# Nanobody design against a DUF6984 family protein

The target is a DUF6984 family protein from the Rhizobium/Agrobacterium group. The site is mainly a surface of strands and their adjoining loops.

Target sequence: MPRGLTDDEKQLLKTLVGEGAPFFRDLETQIESCLVEEVPEGGLELKPIDGRRLEVSDTVLGSGSIYDVDDVPIIFDLLQYDGYIAKLLIEKADSSSIKRALNYREIRALGYGRGLSLER

Starting binder, a 121-residue nanobody: QVQLVESGGGLVQAGGSLRLSCAASGFTGTILRLAWYRQAPGKEREWVAAIIVQLGLIRYADSVKGRFTISRDNAKNTVYLQMNSLKPEDTAVYYCNVKTVDSSGREYDYWGQGTQVTVSA

The predicted pose of the binder on its target:
């Protein structure tokens, strides 16, 4: 049964994309109106019911990570289809089960634009 | 049609090195992750290393940190695994794995057929 996004989920999606994205205002409208279904392996299917189509061609709008207790990253990817947010993928990098409770405030994200990480 | 072909496996003495290659062709869509996995006889397949493409992160399983290096050559569509200081417990079939997503949001996981690595004592 569809539900709305929680406040923490809304903030997560905004953080993954970053306020610098040219379509950020339209993204906010989609996020505020979004219906959500949780999927069995984690992640969310998203269906905004308001907001105009984003002017974007990149399938991945933004990505972020946090590290699990075993130091393997848990990856978050926000996807769009046809200009509308469509999925939040949540997946551990080694495909094993996520072992920690997720605190979305800990997400480290690069924002829209798919920049190369300079971290090391 | 998507194909992943691993090569570079073989027999090597402990302490030796091998470099695995994974030639990729036929991909469409956005690459999310490039990875190597391995499977020893009688064991479950285990993750070895990954490049998380959208974040530019590289990560390794604890058992191989400092000995193995994953890399890619975008021009040749090839993923590599440099394996140094090999141990008998590294003996396994090594698999290349690529995860993609297409423009409609559909996820795909592609696997090669594997290449055998055998490390003798």
């Amino acid at each position: 049964m569809p539900r709305g996004l929680t406040d923490d989920e809304k903030q997560l999606l905004k953080t993954l994309v970053g306020e610098g994205a040219p379509f950020f205002r339209d993204l906010e409208t989609q996020i505020e109106s979004c219906l959500v279904e949780e999927v069995p392996e984690g992640g969310l299917e998203l269906k905004p019911i308001d907001g105009r189509r984003l002017e974007v061609s990149d399938t991945v709008l933004g990505s972020g990570s946090i590290y699990d207790v075993d130091d393997v990253p848990i990856i978050f990817d926000l996807l769009q289809y046809d200009g509308y947010i469509a999925k939040l993928l949540i997946e551990k990098a080694d495909s094993s089960s996520i072992k920690r409770a997720l605190n979305y405030r800990e997400i480290r994200a690069l924002g829209y634009g798919r920049g190369l990480s300079l971290e090391r | 049609q998507v194909q992943l072909v691993e090569s570079g496996g073989g027999l090597v003495q402990a302490g030796g090195s091998l470099r695995l290659s994974c030639a990729a062709s036929g991909f469409t869509g956005t690459i999310l992750r490039l990875a190597w996995y391995r499977q020893a006889p009688g064991k479950e397949r285990e993750w070895v290393a990954a490049i998380i493409v959208q974040l530019g992160l590289i990560r390794y399983a604890d058992s191989v940190k400092g000995r193995f290096t994953i890399s890619r050559d975008n021009a040749k569509n090839t993923v590599y695994l440099q394996m140094n200081s090999l141990k008998p417990e590294d003996t396994a079939v090594y698999y290349c794995n690529v995860k993609t997503v297409d423009s409609s949001g559909r996820e795909y996981d592609y696997w090669g057929q594997g290449t055998q690595v055998t490390v003798s004592a």

Numbering is sequential along each chain, not by an antibody scheme. Structures and outcomes alike come from computation, not from experiment. Each candidate makes one replacement in the parent sequence, the best design so far, and is compared with it.

## G105→F

For G105→F in CDR3, predicted binding is lower. The glycine backbone hydrogen-bonds to target K87. Phenylalanine lies against target L79, Q80, Y81, A86 and K87 but loses that bond, and binder W47 leaves target V72. The added bulk apparently fails to repay these losses.

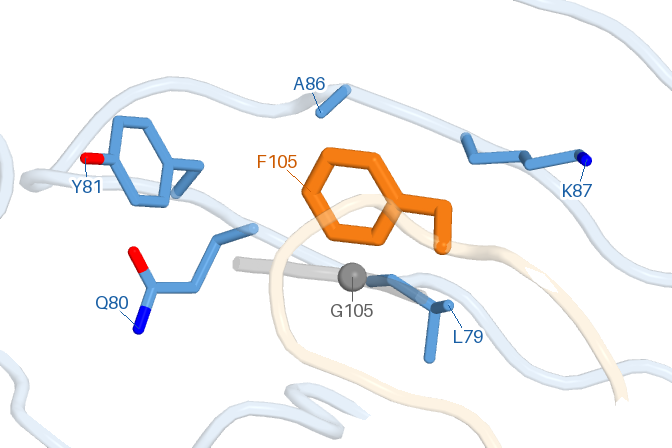
G105→F beside target L79, Y81 and K87, with the old residue gray, the new one orange and the target blue. Each close-up shows one of several predicted models, with close polar atoms joined by dashes; the description keeps to bonds found in a majority of the models.

## L55→Y

With L55→Y in CDR2, modelled binding suffers. Leucine sits against target S63, G64, I75 and L110. Tyrosine instead hydrogen-bonds to the backbone of target V60 and L61, the pose shifts, and binder R59 loses its hydrogen bond to target Y67. The ring probably cannot fit where leucine does.

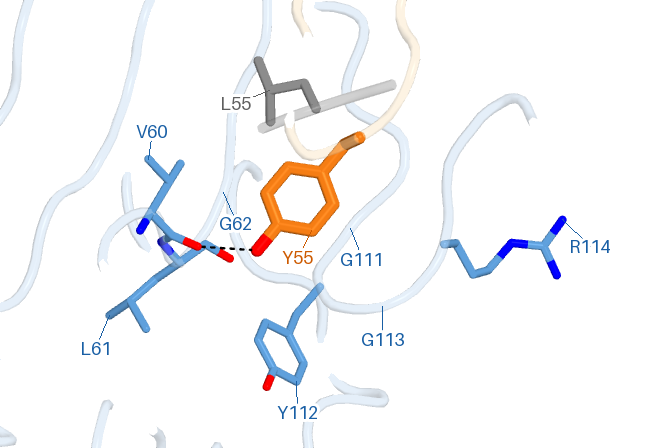
L55→Y near target V60, L61 and Y112, with the old binder laid onto the new pose.

## L55→I

The L55→I form is predicted to perform on a par with the parent sequence. Isoleucine keeps target S63, G64 and L110 but gives up I75 as the pose shifts. An aliphatic side chain of the same size seems acceptable, though the starting design remains the parent.

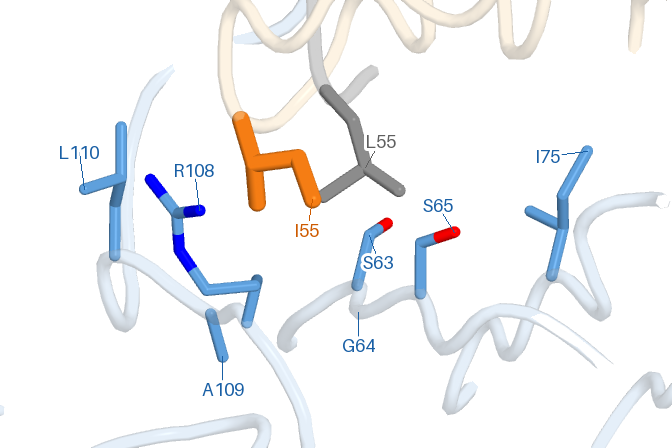
L55→I among target S63, G64, I75 and L110.

## I52→T

The I52→T variant, in CDR2, is predicted to be the weaker binder. Both residues touch target I75, but the pose shifts and binder W47 loses target V72. Smaller, more polar threonine is plausibly a poorer partner for that hydrophobic side chain.

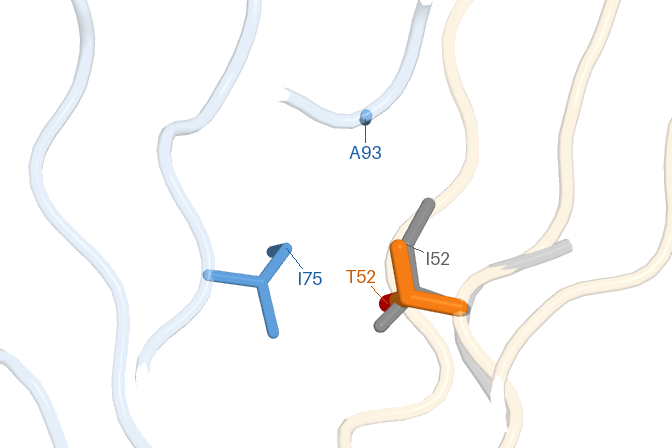
I52→T beside target I75 and A93.

## I52→Q

As a result of I52→Q, computed affinity decreases. Glutamine still reaches target I75, and binder L57 gains contact with target P73. The contacts alone do not explain the drop, but a polar amide may be ill suited to this nonpolar spot.

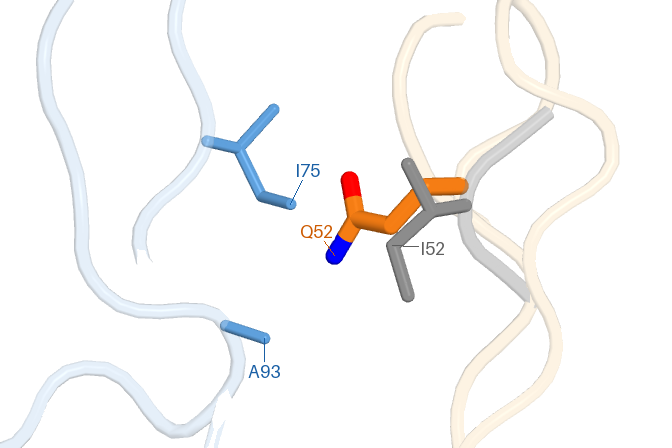
I52→Q next to target I75 and A93.

## D102→T

The D102→T variant, in CDR3, ties with the parent sequence on predicted affinity. Either residue only grazes target T59, so removing the charge seems to matter little. The replacement is not kept.

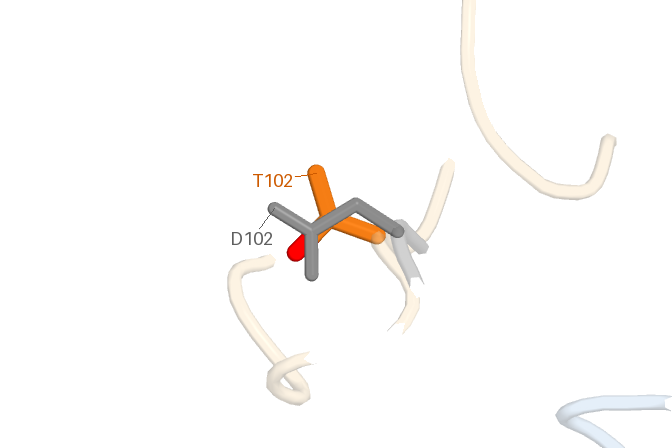
D102→T, with no target residue close enough to be drawn.

## R33→K

For R33→K in CDR1, predicted binding is higher. Arginine forms a salt bridge with target E91 and a hydrogen bond to the A93 backbone. Lysine gives up the bridge, keeps the A93 bond and adds one to target S95. Binder I52 gains target A93, while binder W47 loses target V72. The compact amine may fit this loop better than the broad guanidinium group. This candidate becomes the parent sequence.

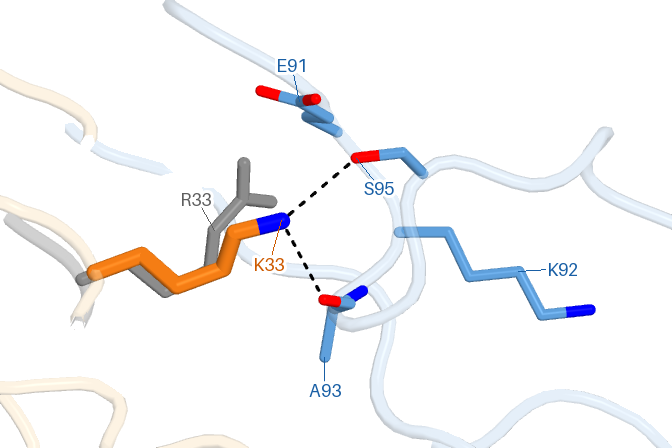
R33→K beside target E91, A93 and S95.

## L55→F

With L55→F, modelled binding suffers badly. Leucine nestles among target S63, G64, I75 and L110, whereas the phenylalanine variant cannot be placed reliably on the target. Together with the tyrosine result, this suggests that aromatic rings are too bulky here.

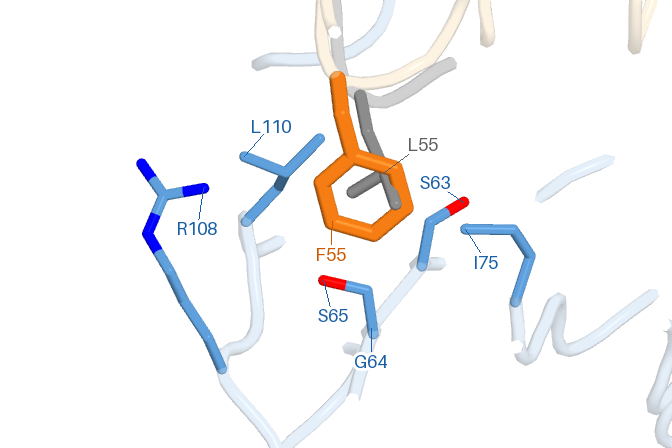
L55→F near target S63, G64, I75 and L110.

## V101→N

The V101→N form, in CDR3, is predicted to perform far worse than the parent sequence. Valine rests against target L79, and with asparagine no dependable complex emerges. Losing a hydrophobic contact is a possible cause.

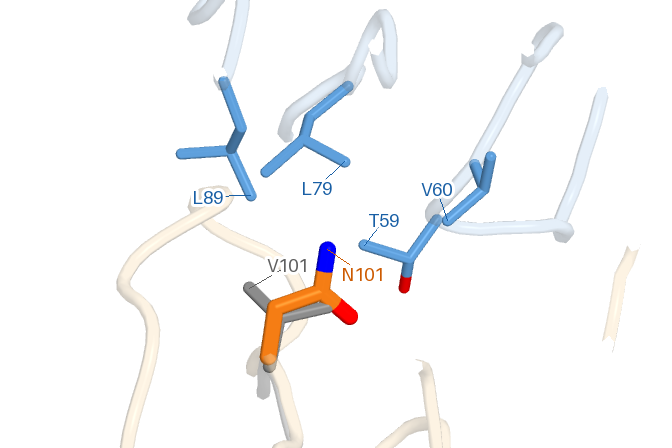
V101→N near target T59, L79 and L89, with the variant laid onto the earlier design's pose.

## I31→P

The I31→P variant, in CDR1, is predicted to be an equally good binder. Neither residue makes lasting contact with the target, and the loop appears to tolerate proline's rigidity. The parent keeps isoleucine.

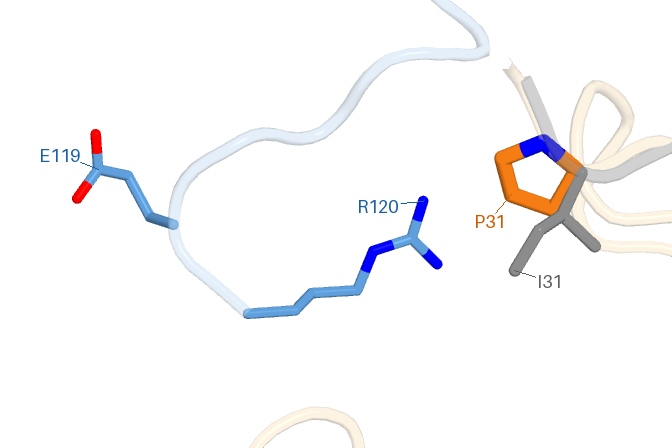
I31→P with target E119 and R120.

## Q54→R

After Q54→R in CDR2, computed affinity holds. Arginine retains glutamine's contact with target V60, hydrogen-bonds to target S63 and makes a backbone-to-backbone bond with target L116. New polar bonds may only repay the water they displace. The replacement is not carried forward.

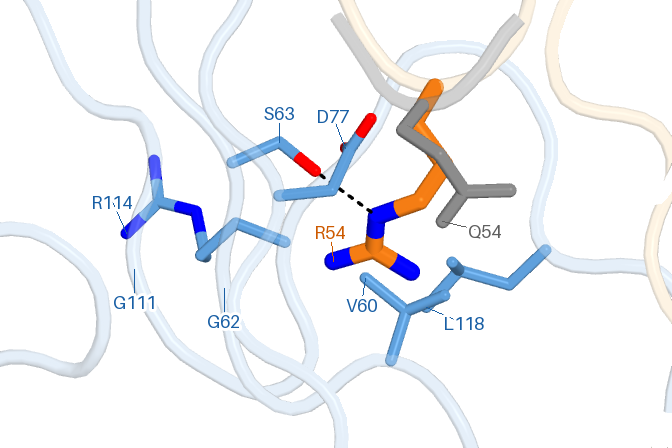
Q54→R near target V60, S63 and D77.

## L57→F

The L57→F variant, in CDR2, loses heavily on predicted affinity. Leucine brushes target S65 and Y67, and phenylalanine only S65. Such faint contacts do not explain so large a loss.

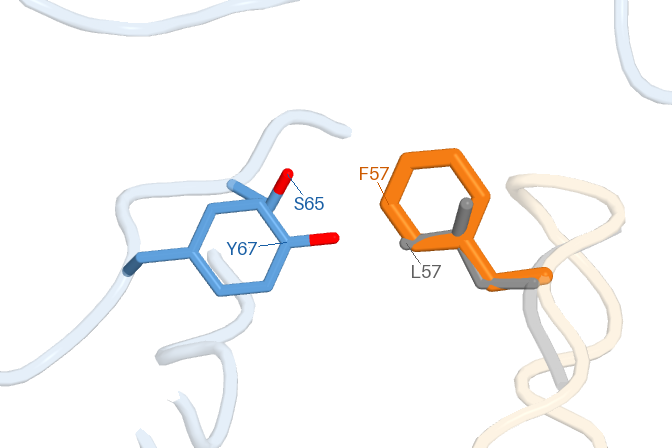
L57→F beside target S65 and Y67.

## L32→Y

For L32→Y in CDR1, predicted binding is much lower. Leucine lightly touches target V60, D77 and L89, while the tyrosine variant has no trustworthy placement. There may be too little room for a ring.

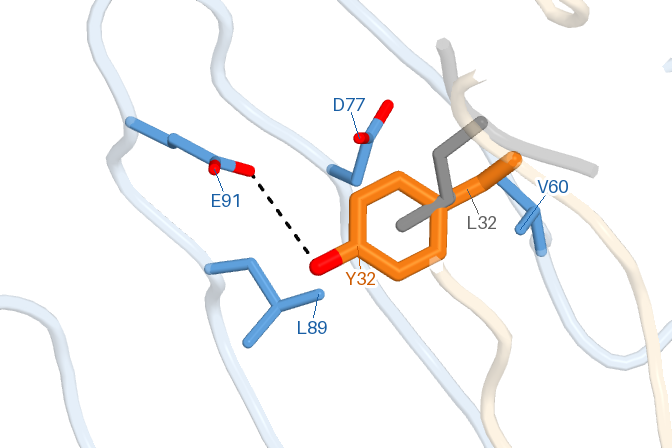
L32→Y near target V60, D77, L89 and E91.

## R59→Y

With R59→Y in CDR2, modelled binding suffers. Like arginine, tyrosine hydrogen-bonds to target Y67 and touches P73, and it also lies against Y67. The contacts leave the loss unexplained, though arginine's charge or flexibility may matter.

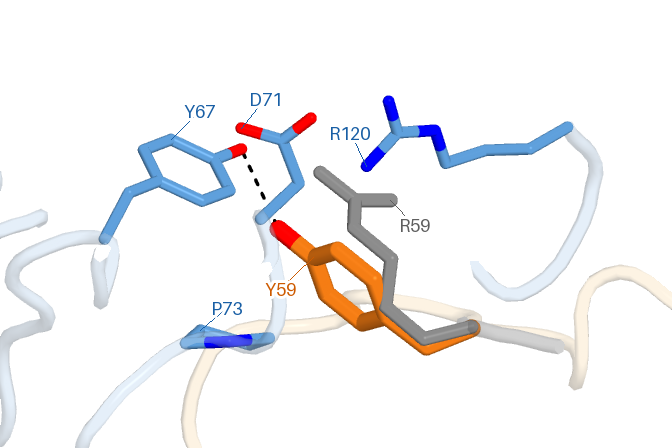
R59→Y beside target Y67, D71 and P73.

## G105→T

The G105→T form is predicted to perform better than the parent sequence. In this parent, glycine only skims target L79 and K87. Threonine settles against both and makes a backbone hydrogen bond to K87, although binder S104 loses target Y81. Unlike phenylalanine, a small side chain seems to fill the space while allowing that bond. This candidate becomes the parent sequence.

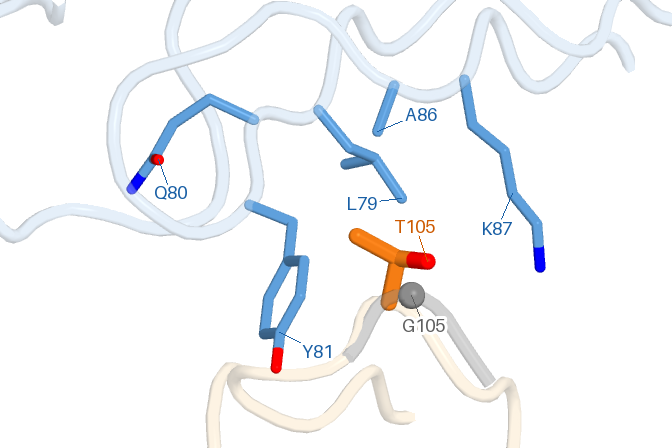
G105→T beside target L79, Y81 and K87.

## I52→F

The I52→F variant is predicted to be the weaker binder. Phenylalanine keeps isoleucine's contacts with target I75 and A93, but binder K33 loses its hydrogen bonds to target A93 and S95. The ring probably crowds the lysine, so hydrophobicity alone seems insufficient here.

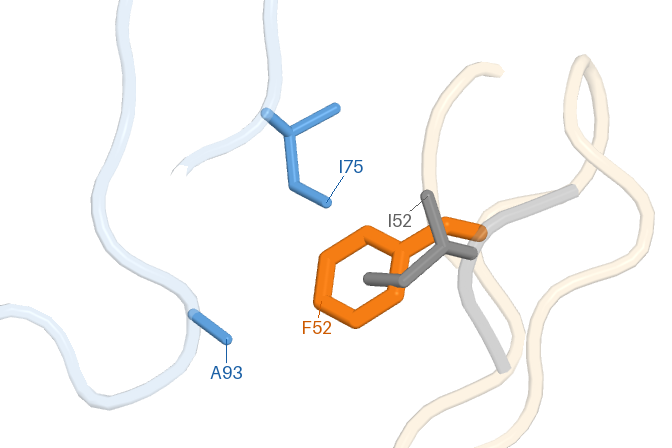
I52→F beside target I75 and A93.

## The resulting design

The best design carries R33→K and G105→T. It is predicted to bind far better than the starting nanobody, with a confidently modelled interface.

Final sequence: QVQLVESGGGLVQAGGSLRLSCAASGFTGTILKLAWYRQAPGKEREWVAAIIVQLGLIRYADSVKGRFTISRDNAKNTVYLQMNSLKPEDTAVYYCNVKTVDSSTREYDYWGQGTQVTVSA

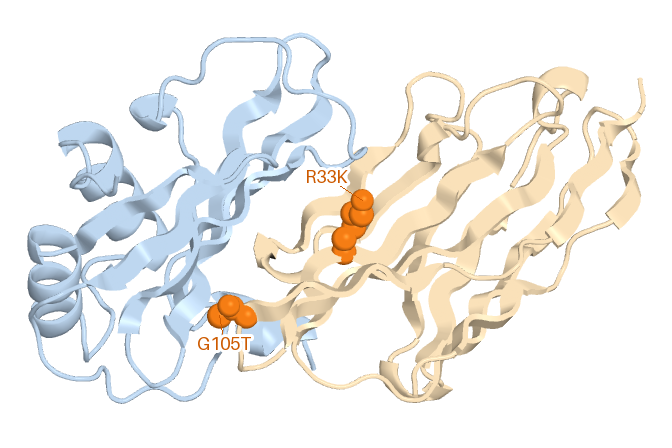
The whole final complex, with the target pale blue, the binder pale orange and side chains that differ from the start as orange spheres.

## What this target wants from a binder

The predictions favor modestly sized aliphatic side chains against the target's nonpolar surface: isoleucine at binder position 52 for target I75 and A93, leucine or isoleucine at 55 for target S63, G64 and L110, and valine at 101 for target T59 and L79.

Around these, they favor lysine at binder position 33 for target A93 and S95, arginine at 59 for target Y67 and P73, and threonine at 105 for target L79 and K87. The modelled interface also uses binder Y37 and W47 at the target's D94 loop, and a salt bridge from binder K99 to target E91, though none of these is varied.

Binder positions 31, 54 and 102 tolerate the replacements tried, without predicted gain. The predictions argue against polar residues at 52 and 101, and against the aromatic rings tried at 32, 52, 55, 57, 59 and 105, even where a ring adds contacts.